Minibinder mutations against Peptidase E

Peptidase E from Paucihalobacter presents a mixed surface, with aromatic and aliphatic side chains lying close to lysines and arginines. A binder has to cover the greasy parts without burying charges that have no partner. The binder here is an 87-residue minibinder.

Target sequence: MILITVFVMPVFMAVNKFEDHKFYVSLTQVEYVKEDQSLQIISRLFLDDFEDALKEFSGEAVRISSESDDTTHDRLIENYLRSKLKFEIDGKKAQWNFVGKAIDNDMLVAYIEITQLKKIKTIVITNEILFEMFEEQQNIVRTQINNQKKSFILISQDRSKVLNF

Starting binder: MKIPIIVEEDGELKLVEIETDEGKGLTPKEQIVEAAKQAKKIVSSELIKPAVVVQLLQFAKDEKYIKDEDEKDELLNELLDVMDEEQ

Folding the sequences together gives this model.
């Protein structure tokens, strides 16, 4: 049984503790779909963090429209992601395709794919998204490849992971 | 076991304490997994769920329930699965 306790701390202490606990996380899901010979990648990022990163990357303030067909910033989004998210498959650097993005409440959702992959034996995943912005950033990666689920967290001190299948 | 987590609801951070029943014979790791199952009931955001997982994992590290990186990754994988499971 869970007991959910909400307690009131002194105003000064409670304010300091809550404001110090902003979430610095991302989630990148990586799925190999054998039937399509594709690696399908979905990255979820806090929209405001991502807009701040695009501002630093481009030098100009960025506000990404929630309208589904607005592609005004897609090239900038793609260029930033190419600088931060990289894959090596079976010893070869893989080029990925930017499929698109969506805004889901307070999240930016990026869709990426790598095609024409007949098999995957080894993958190296590099995820440096937002490390330039926040020292606390934790990039969670979740993979489902060859019926195996593997998960790990990348941090600014350890930006890549090798998986063998 | 009493496990503090921070969640976000309607743009506001909330401190929630999850209490698991130590009398049921669960190992400490099993209690962390149970806490994730209960946290899932109060979190709906696709980024807050993994943020809670990271907090549970850090709690497990701080209490020394995990001994190496392989155990950390295995627990992470299990906690993420629990948070994604359909109820």
């Amino acid at each position: 049984m869970i007991l959910i306790t909400v307690f009131v701390m002194p105003v000064f202490m409670a304010v300091n503790k809550f404001e110090d606990h902003k979430f610095y996380v991302s989630l990148t899901q990586v799925e190999y779909v054998k039937e399509d010979q594709s690696l399908q990648i979905i990255s979820r990022l806090f929209l405001d963090d991502f807009e701040d990163a695009l501002k630093e990357f481009s030098g100009e303030a960025v506000r990404i429209s929630s309208e589904s067909d607005d592609t005004t910033h897609d090239r900038l989004i793609e260029n930033y992601l190419r600088s931060k998210l990289k894959f090596e498959i079976d010893g070869k650097k893989a080029q990925w395709n930017f499929v698109g993005k969506a805004i889901d409440n307070d999240m930016l959702v990026a869709y990426i794919e790598i095609t024409q992959l007949k098999k995957i034996k080894t993958i190296v995943i590099t995820n440096e998204i937002l490390f330039e912005m926040f020292e606390e950033q934790q990039n969670i990666v979740r993979t489902q490849i060859n019926n195996q689920k593997k998960s790990f967290i990348l941090i600014s001190q350890d930006r890549s992971k090798v998986l063998n299948f | 076991m009493k496990i503090p987590i921070i969640v976000e609801e309607d743009g506001e951070l909330k401190l929630v304490e999850i209490e698991t029943d130590e009398g049921k014979g669960l190992t400490p790791k099993e209690q962390i997994v149970e806490a994730a199952k209960q946290a899932k009931k109060i979190v709906s955001s696709e980024l807050i769920k993994p943020a809670v997982v990271v907090q549970l994992l850090q709690f497990a590290k701080d209490e020394k329930y995990i001994k190496d990186e392989d155990e950390k990754d295995e627990l992470l994988n299990e906690l993420l699965d629990v948070m994604d499971e359909e109820q």

All structures and binding outcomes here come from computation, and none from experiment. Mutations are always in the binder, and each mutant is built on the running best, initially the starting design.

The first mutant carries Val7 to Phe, Glu19 to Asp and Gln38 to Asn. Binding-wise, it is predicted to be impaired. Position 7 only grazes target Phe23 with either side chain, and the other two have no stable contact before or after. Binder Glu8 moves away from the like-charged target Asp106, which should if anything help, so the contacts do not explain the loss.

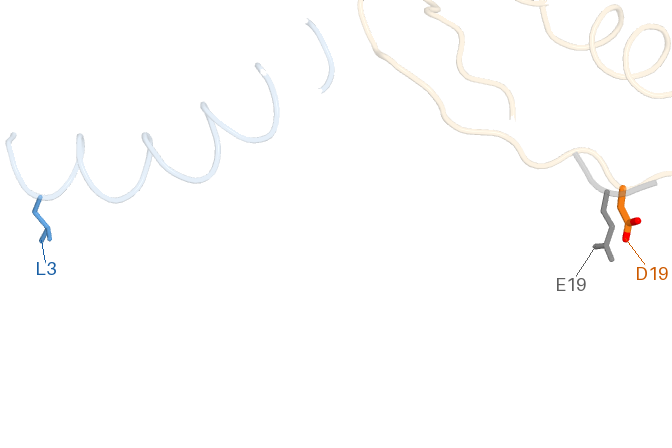
Glu19 to Asp near target Leu3, with the old side chain in gray, the new one in orange and the target in blue. In every panel, a dashed line is a polar contact in that particular model; some don't hold up in repeat predictions, and the text doesn't count them.

The next mutant has Gln38 to Arg, Asp73 to Ser and Asp81 to Ala. Its predicted binding strength is far lower than for the running best. Position 38 stays off the target, but two acids on helix 3 are gone. Asp73 lay against target Phe152 and paired with Lys161, while Asp81 bridged target Arg142 and Lys149. Small neutral replacements cannot form these salt bridges, which probably accounts for the drop.

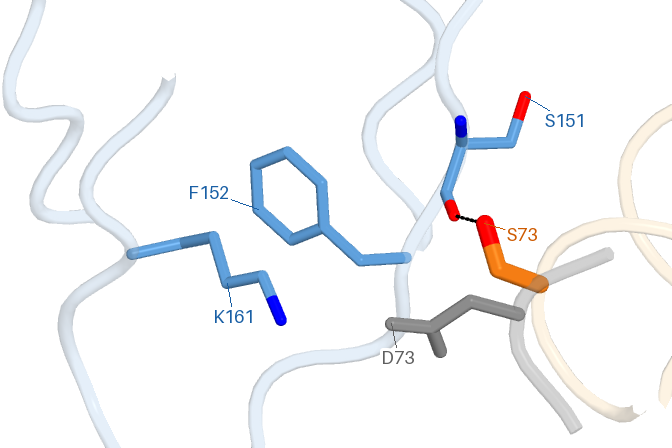
Asp73 to Ser, with target Ser151, Phe152 and Lys161.

Leu15 to Ile, Val16 to Ala and Leu76 to Ile come together. In terms of predicted binding, this is a step backward. Positions 15 and 16 make no lasting contact in either design. Leu76 covered target Ser151, Phe152 and Ile153, whereas isoleucine, which branches closer to the backbone, misses Phe152. Binder Ile48 also loses target Phe46, so thinner aromatic packing is a plausible cause.

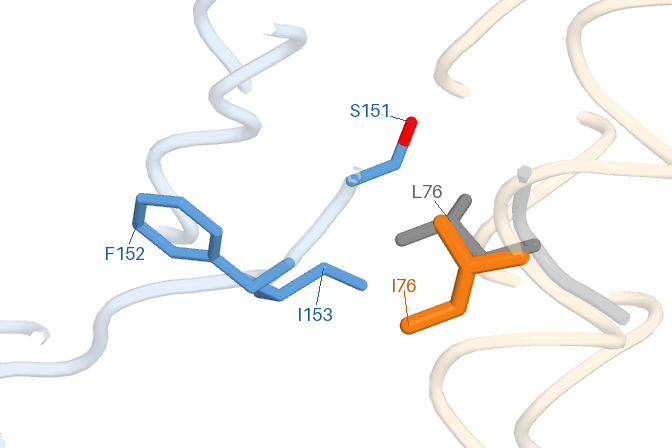
Leu76 to Ile, with target Ser151, Phe152 and Ile153.

With Val7 to Phe, Glu19 to Phe and Asp73 to Phe, computed binding goes down sharply. Binder Phe7 again only brushes target Phe23. Binder Phe19 meets target Thr5 and Phe7, and backbone hydrogen bonds form with the target's N-terminal segment, but the pose shifts. The new ring at 73 touches target Phe152 and Lys161 without offering a countercharge, which suggests that packing does not replace the salt bridge.

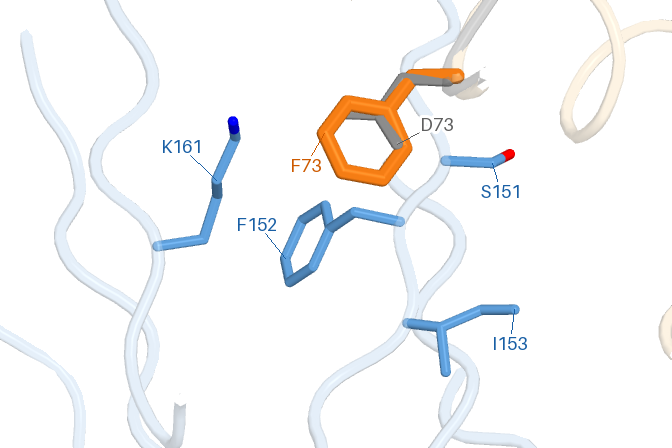
Asp73 to Phe, with target Ser151, Phe152, Ile153 and Lys161.

On helix 2, the mutant with Pro50 to Asn, Val54 to Ile and Leu57 to Val underperforms the running best in modelled binding. Asn50 keeps target Leu27 and adds Ile140. Ile54 extends from target Ile140 to Val25 and Gln138, while Val57 gives up a light touch on target Ile153. A polar amide between two aliphatic side chains may cost more than the added packing returns.

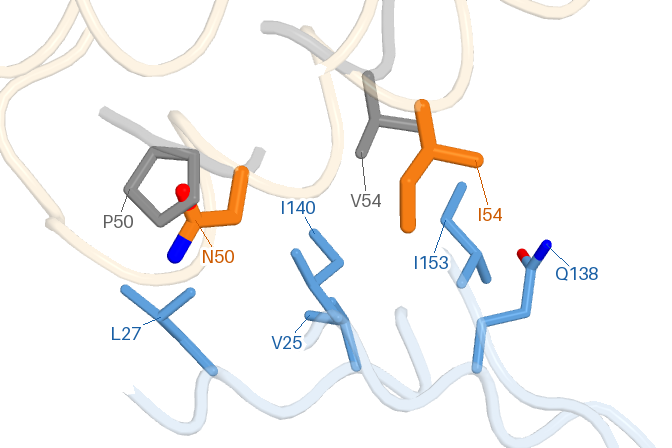
Val54 to Ile and Pro50 to Asn, with target Val25, Leu27, Gln138, Ile140 and Ile153.

Combining Glu17 to Gln, Leu80 to Ile and Asp84 to Pro leaves predicted binding severely impaired. Gln17 finds target Phe7, and Ile80 adds target Ile140 to its contact with Arg142. Pro84 drops the salt bridge to that arginine, and binder Leu47 loses target Ser26 and Arg44. Proline lacks a backbone amide hydrogen and may disturb the end of helix 3, so charge need not be the explanation.

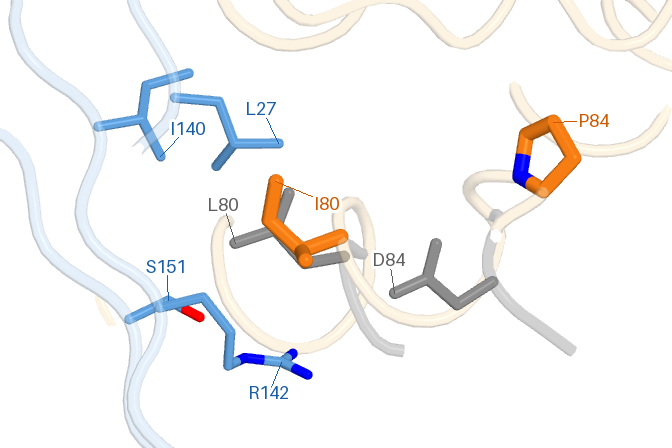
Leu80 to Ile and Asp84 to Pro, with target Leu27, Ile140, Arg142 and Ser151.

For Glu46 to Phe, Ile48 to Pro and Leu80 to Phe, computed binding strength is far below the running best. The ring at 46 trades target Met107 for Leu27 and Arg44, and the ring at 80 adds target Ile140. Pro48 abandons target Phe23 and Phe46, the pose moves, and binder Ile6 and Leu13 also leave Phe23. Uncovering these target rings is a likely cost.

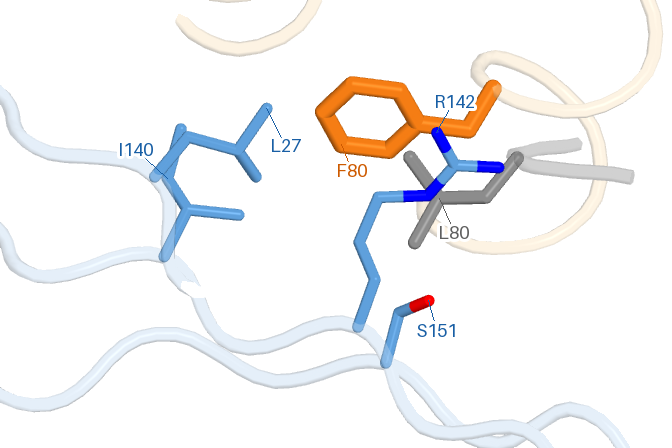
Leu80 to Phe, with target Leu27, Ile140, Arg142 and Ser151.

Glu46 to Arg, Asn77 to Leu and Asp81 to Tyr together are a long step backward in predicted binding. The mutant cannot be placed reliably on the target, so its contacts are unknown. Glu46 had rested on target Met107, Asn77 had hydrogen-bonded to target Ser151 and the Lys149 backbone, and Asp81 had made two salt bridges. Leucine and tyrosine cannot reproduce that polar network, a plausible reason for the result.

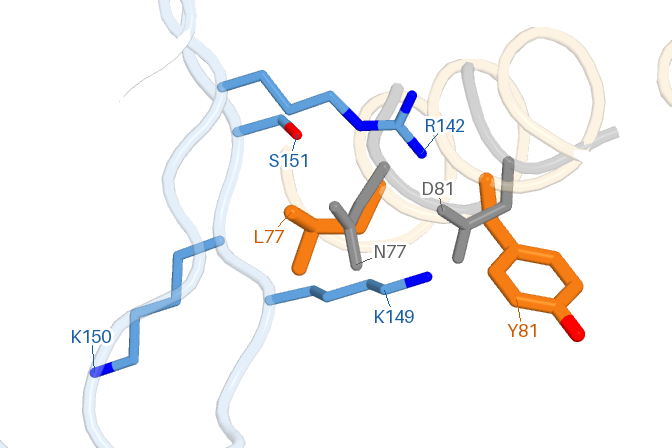
Asn77 to Leu and Asp81 to Tyr, laid onto the earlier design's pose, with target Arg142, Lys149, Lys150 and Ser151.

With Leu13 to Val, Val54 to Leu and Lys72 to Gln, predicted binding goes up. Val13 gives up packing on target Phe18 and Phe23 and only skims Phe18 and His21. Leu54 spreads from target Ile140 to Val25, Gln138 and Ile153, the last of which isoleucine did not reach. Gln72 brushes target Ile153, and binder Glu69 gains a salt bridge to target Lys161, though it also nears the acidic Asp158. Fuller hydrophobic packing and the new ion pair may both help. All three mutations enter the running best.

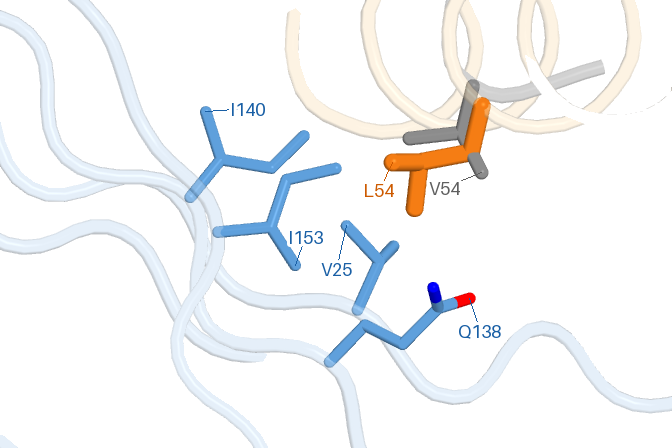
Val54 to Leu, with target Val25, Gln138, Ile140 and Ile153.

The binder carrying Val13 to Thr, Lys14 to Tyr and Pro50 to Ala outperforms the running best in modelled binding. Thr13 lies against target Phe18 and Glu19 and makes a backbone hydrogen bond with Phe18. Tyr14 covers target Val15, Asn16 and Lys17, where lysine had no stable contact. Binder Leu15 adds a backbone bond to target Asn16, and binder Glu12 pairs with target Lys17. Ala50 leaves target Leu27 and only grazes Val25 and Ile140. The gain probably comes from strand 2 pairing with the target, which suits the strand preference of threonine and tyrosine. These three mutations are carried forward.

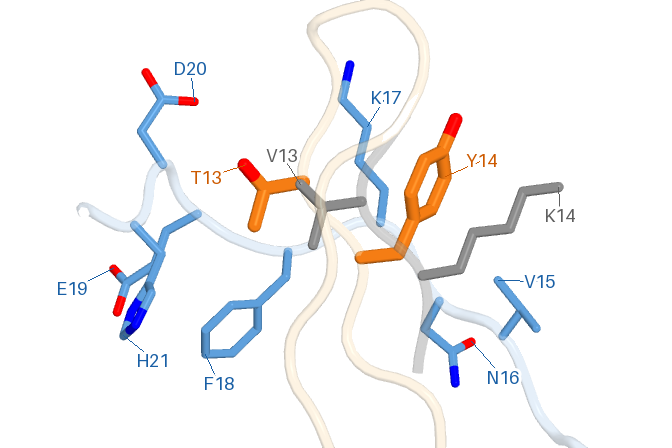
Val13 to Thr and Lys14 to Tyr, with target residues Val15 through His21.

Next come Lys24 to Arg, Gln55 to Val and Asp81 to Glu. Predicted binding is impaired. Position 24 stays marginal, Val55 loses a faint contact with target Phe23, and Glu81 keeps both salt bridges. Binder Ile6 and Glu8 slip off target His21 and Phe23, respectively. That loosening may matter, but the contacts point to no single mutation.

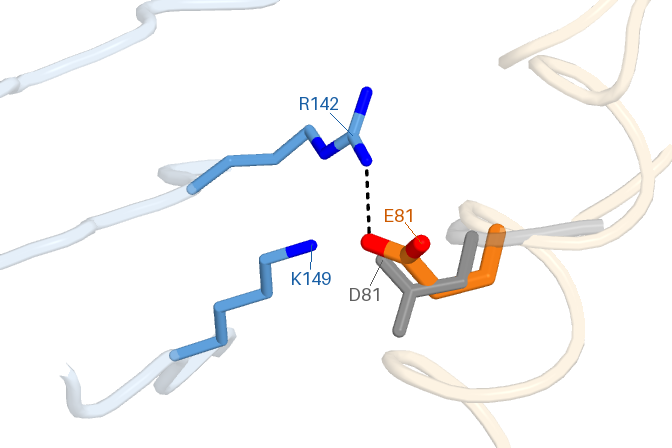
Asp81 to Glu, with target Arg142 and Lys149.

With Leu47 to Pro, Ala50 to Leu and Ala51 to Gly, binding strength is expected to be much lower than for the running best. Leu47 touched target Ser26, Arg44, Leu45, Phe46 and Met107, and proline retains only the last two. Leu50 gains packing on target Val25 and Leu27, but Gly51 nearly lets go of target Phe23. Lost packing and a less stable helix 2 are both likely costs.

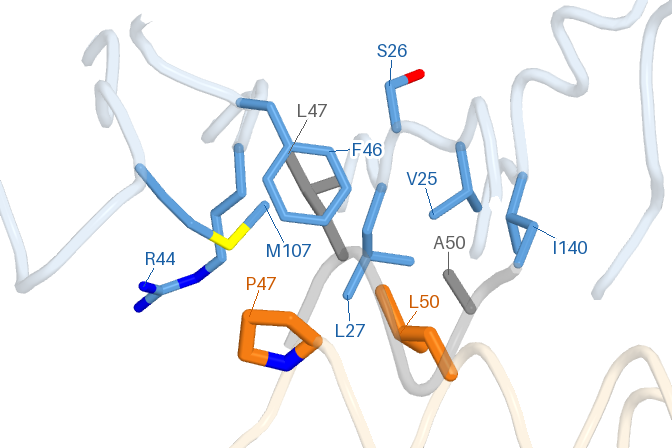
Leu47 to Pro and Ala50 to Leu, with target Val25, Ser26, Leu27, Arg44, Phe46, Met107 and Ile140.

Glu12 to Ile, Ala50 to Gly and Asp84 to Ala amount to neither a clear gain nor a clear loss in predicted binding, and the running best stands. Position 50 keeps its light contacts, while the salt bridges from Glu12 to target Lys17 and from Asp84 to target Arg142 disappear. Both seem dispensable, the latter perhaps because binder Asp81 also serves Arg142. The earlier drop with Pro84 is therefore unlikely to reflect charge alone.

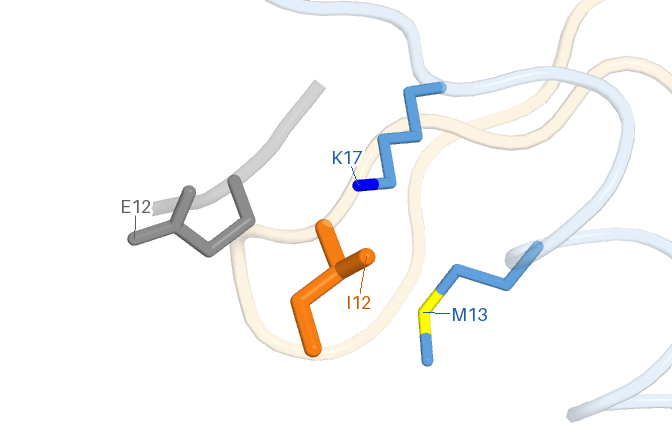
Glu12 to Ile, with target Met13 and Lys17.

With Leu57 to Phe, Leu76 to Val and Asn77 to Tyr, modelled binding goes down. Phe57 settles more firmly on target Ile153, but Val76 loses target Ser151 and Phe152. Tyr77 lies along target Lys149, Lys150 and Ser151 without the hydrogen bonds of asparagine, and binder Asp81 loses its bridge to target Arg142. Helix 3 seems to need both the reach of leucine and the amide of asparagine.

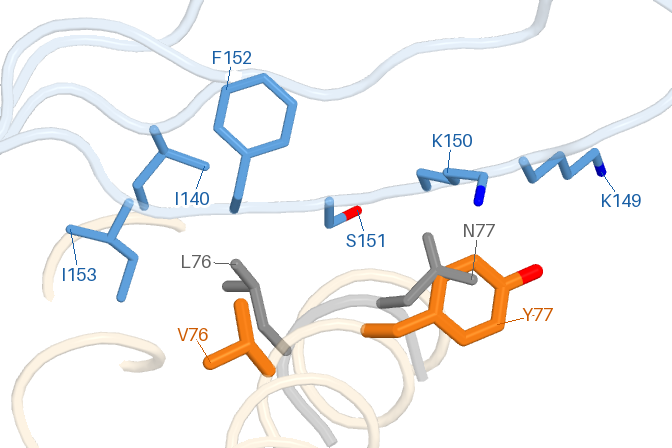
Asn77 to Tyr and Leu76 to Val, with target Ile140 and Lys149 through Ile153.

The binder with Leu15 to Glu, Ser45 to Val and Glu69 to Ile roughly matches the running best in predicted binding and is not kept. Glu15 loses the backbone bond to target Asn16 and the packing on Phe18, while Val45 sits more closely on target Met107. Ile69 removes both the attraction to target Lys161 and the repulsion from Asp158. Gains and losses may cancel.

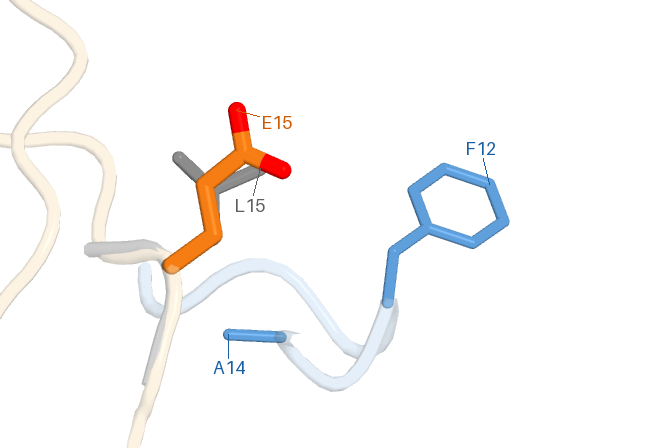
Leu15 to Glu, with the old binder laid onto the new pose, beside target Phe12 and Ala14.

For Glu12 to Tyr, Leu47 to Ile and Ala51 to Arg, predicted binding is severely impaired. Tyr12 loses the bridge to target Lys17, as Ile12 did without evident harm. Ile47 swaps target Leu45 for Val25. Arg51 hydrogen-bonds to target His21 and the Phe23 backbone and reaches Phe46, but the pose shifts and binder Ile6 and Glu8 leave Phe23. Arginine may be too bulky for the space that alanine fills.

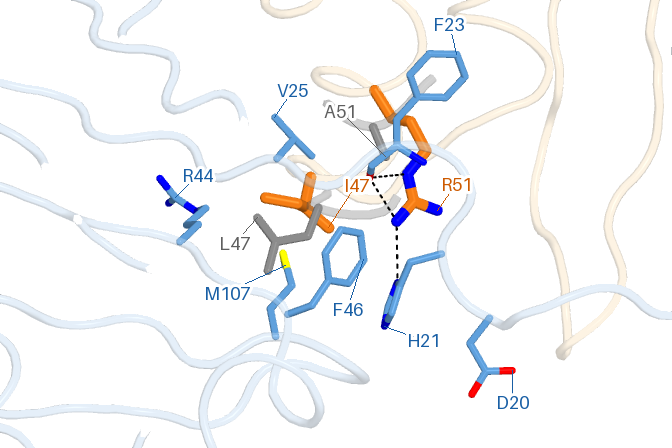
Leu47 to Ile and Ala51 to Arg, with target Asp20, His21, Phe23, Val25, Arg44, Phe46 and Met107.

The overall best design carries Leu13 to Thr, Lys14 to Tyr, Pro50 to Ala, Val54 to Leu and Lys72 to Gln. It is predicted to bind better than the start, with a confidently modelled interface.

Final binder: MKIPIIVEEDGETYLVEIETDEGKGLTPKEQIVEAAKQAKKIVSSELIKAAVVLQLLQFAKDEKYIKDEDEQDELLNELLDVMDEEQ

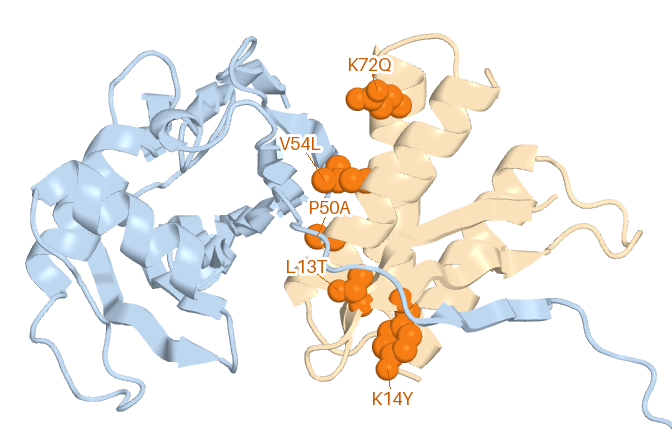
The whole final complex, with the target in pale blue, the binder in pale orange and the side chains that differ from the start as orange spheres.

Since mutations always come in groups, the role of each position is an inference. On helix 2, the predictions favor Leu47 and Ile48 over the patch around target Phe23, Phe46 and Met107, small residues at 50 and 51, and Leu54 reaching target Val25, Ile140 and Ile153. On helix 3, they favor Leu76 against target Phe152, Asn77 hydrogen-bonding to target Lys149 and Ser151, and Leu80 against target Arg142. They also favor acids at 73, facing target Lys161, and at 81, facing target Arg142 and Lys149. Strand 2 does best paired backbone to backbone with target Phe12 through Phe18, with binder Thr13 and Tyr14 alongside. The acids at binder positions 12, 69 and 84 appear optional. The predictions disfavor new prolines in the interface helices, bulk at 51, beta-branching at 76, and replacing the polar groups at 73, 77 and 81 with hydrophobic side chains.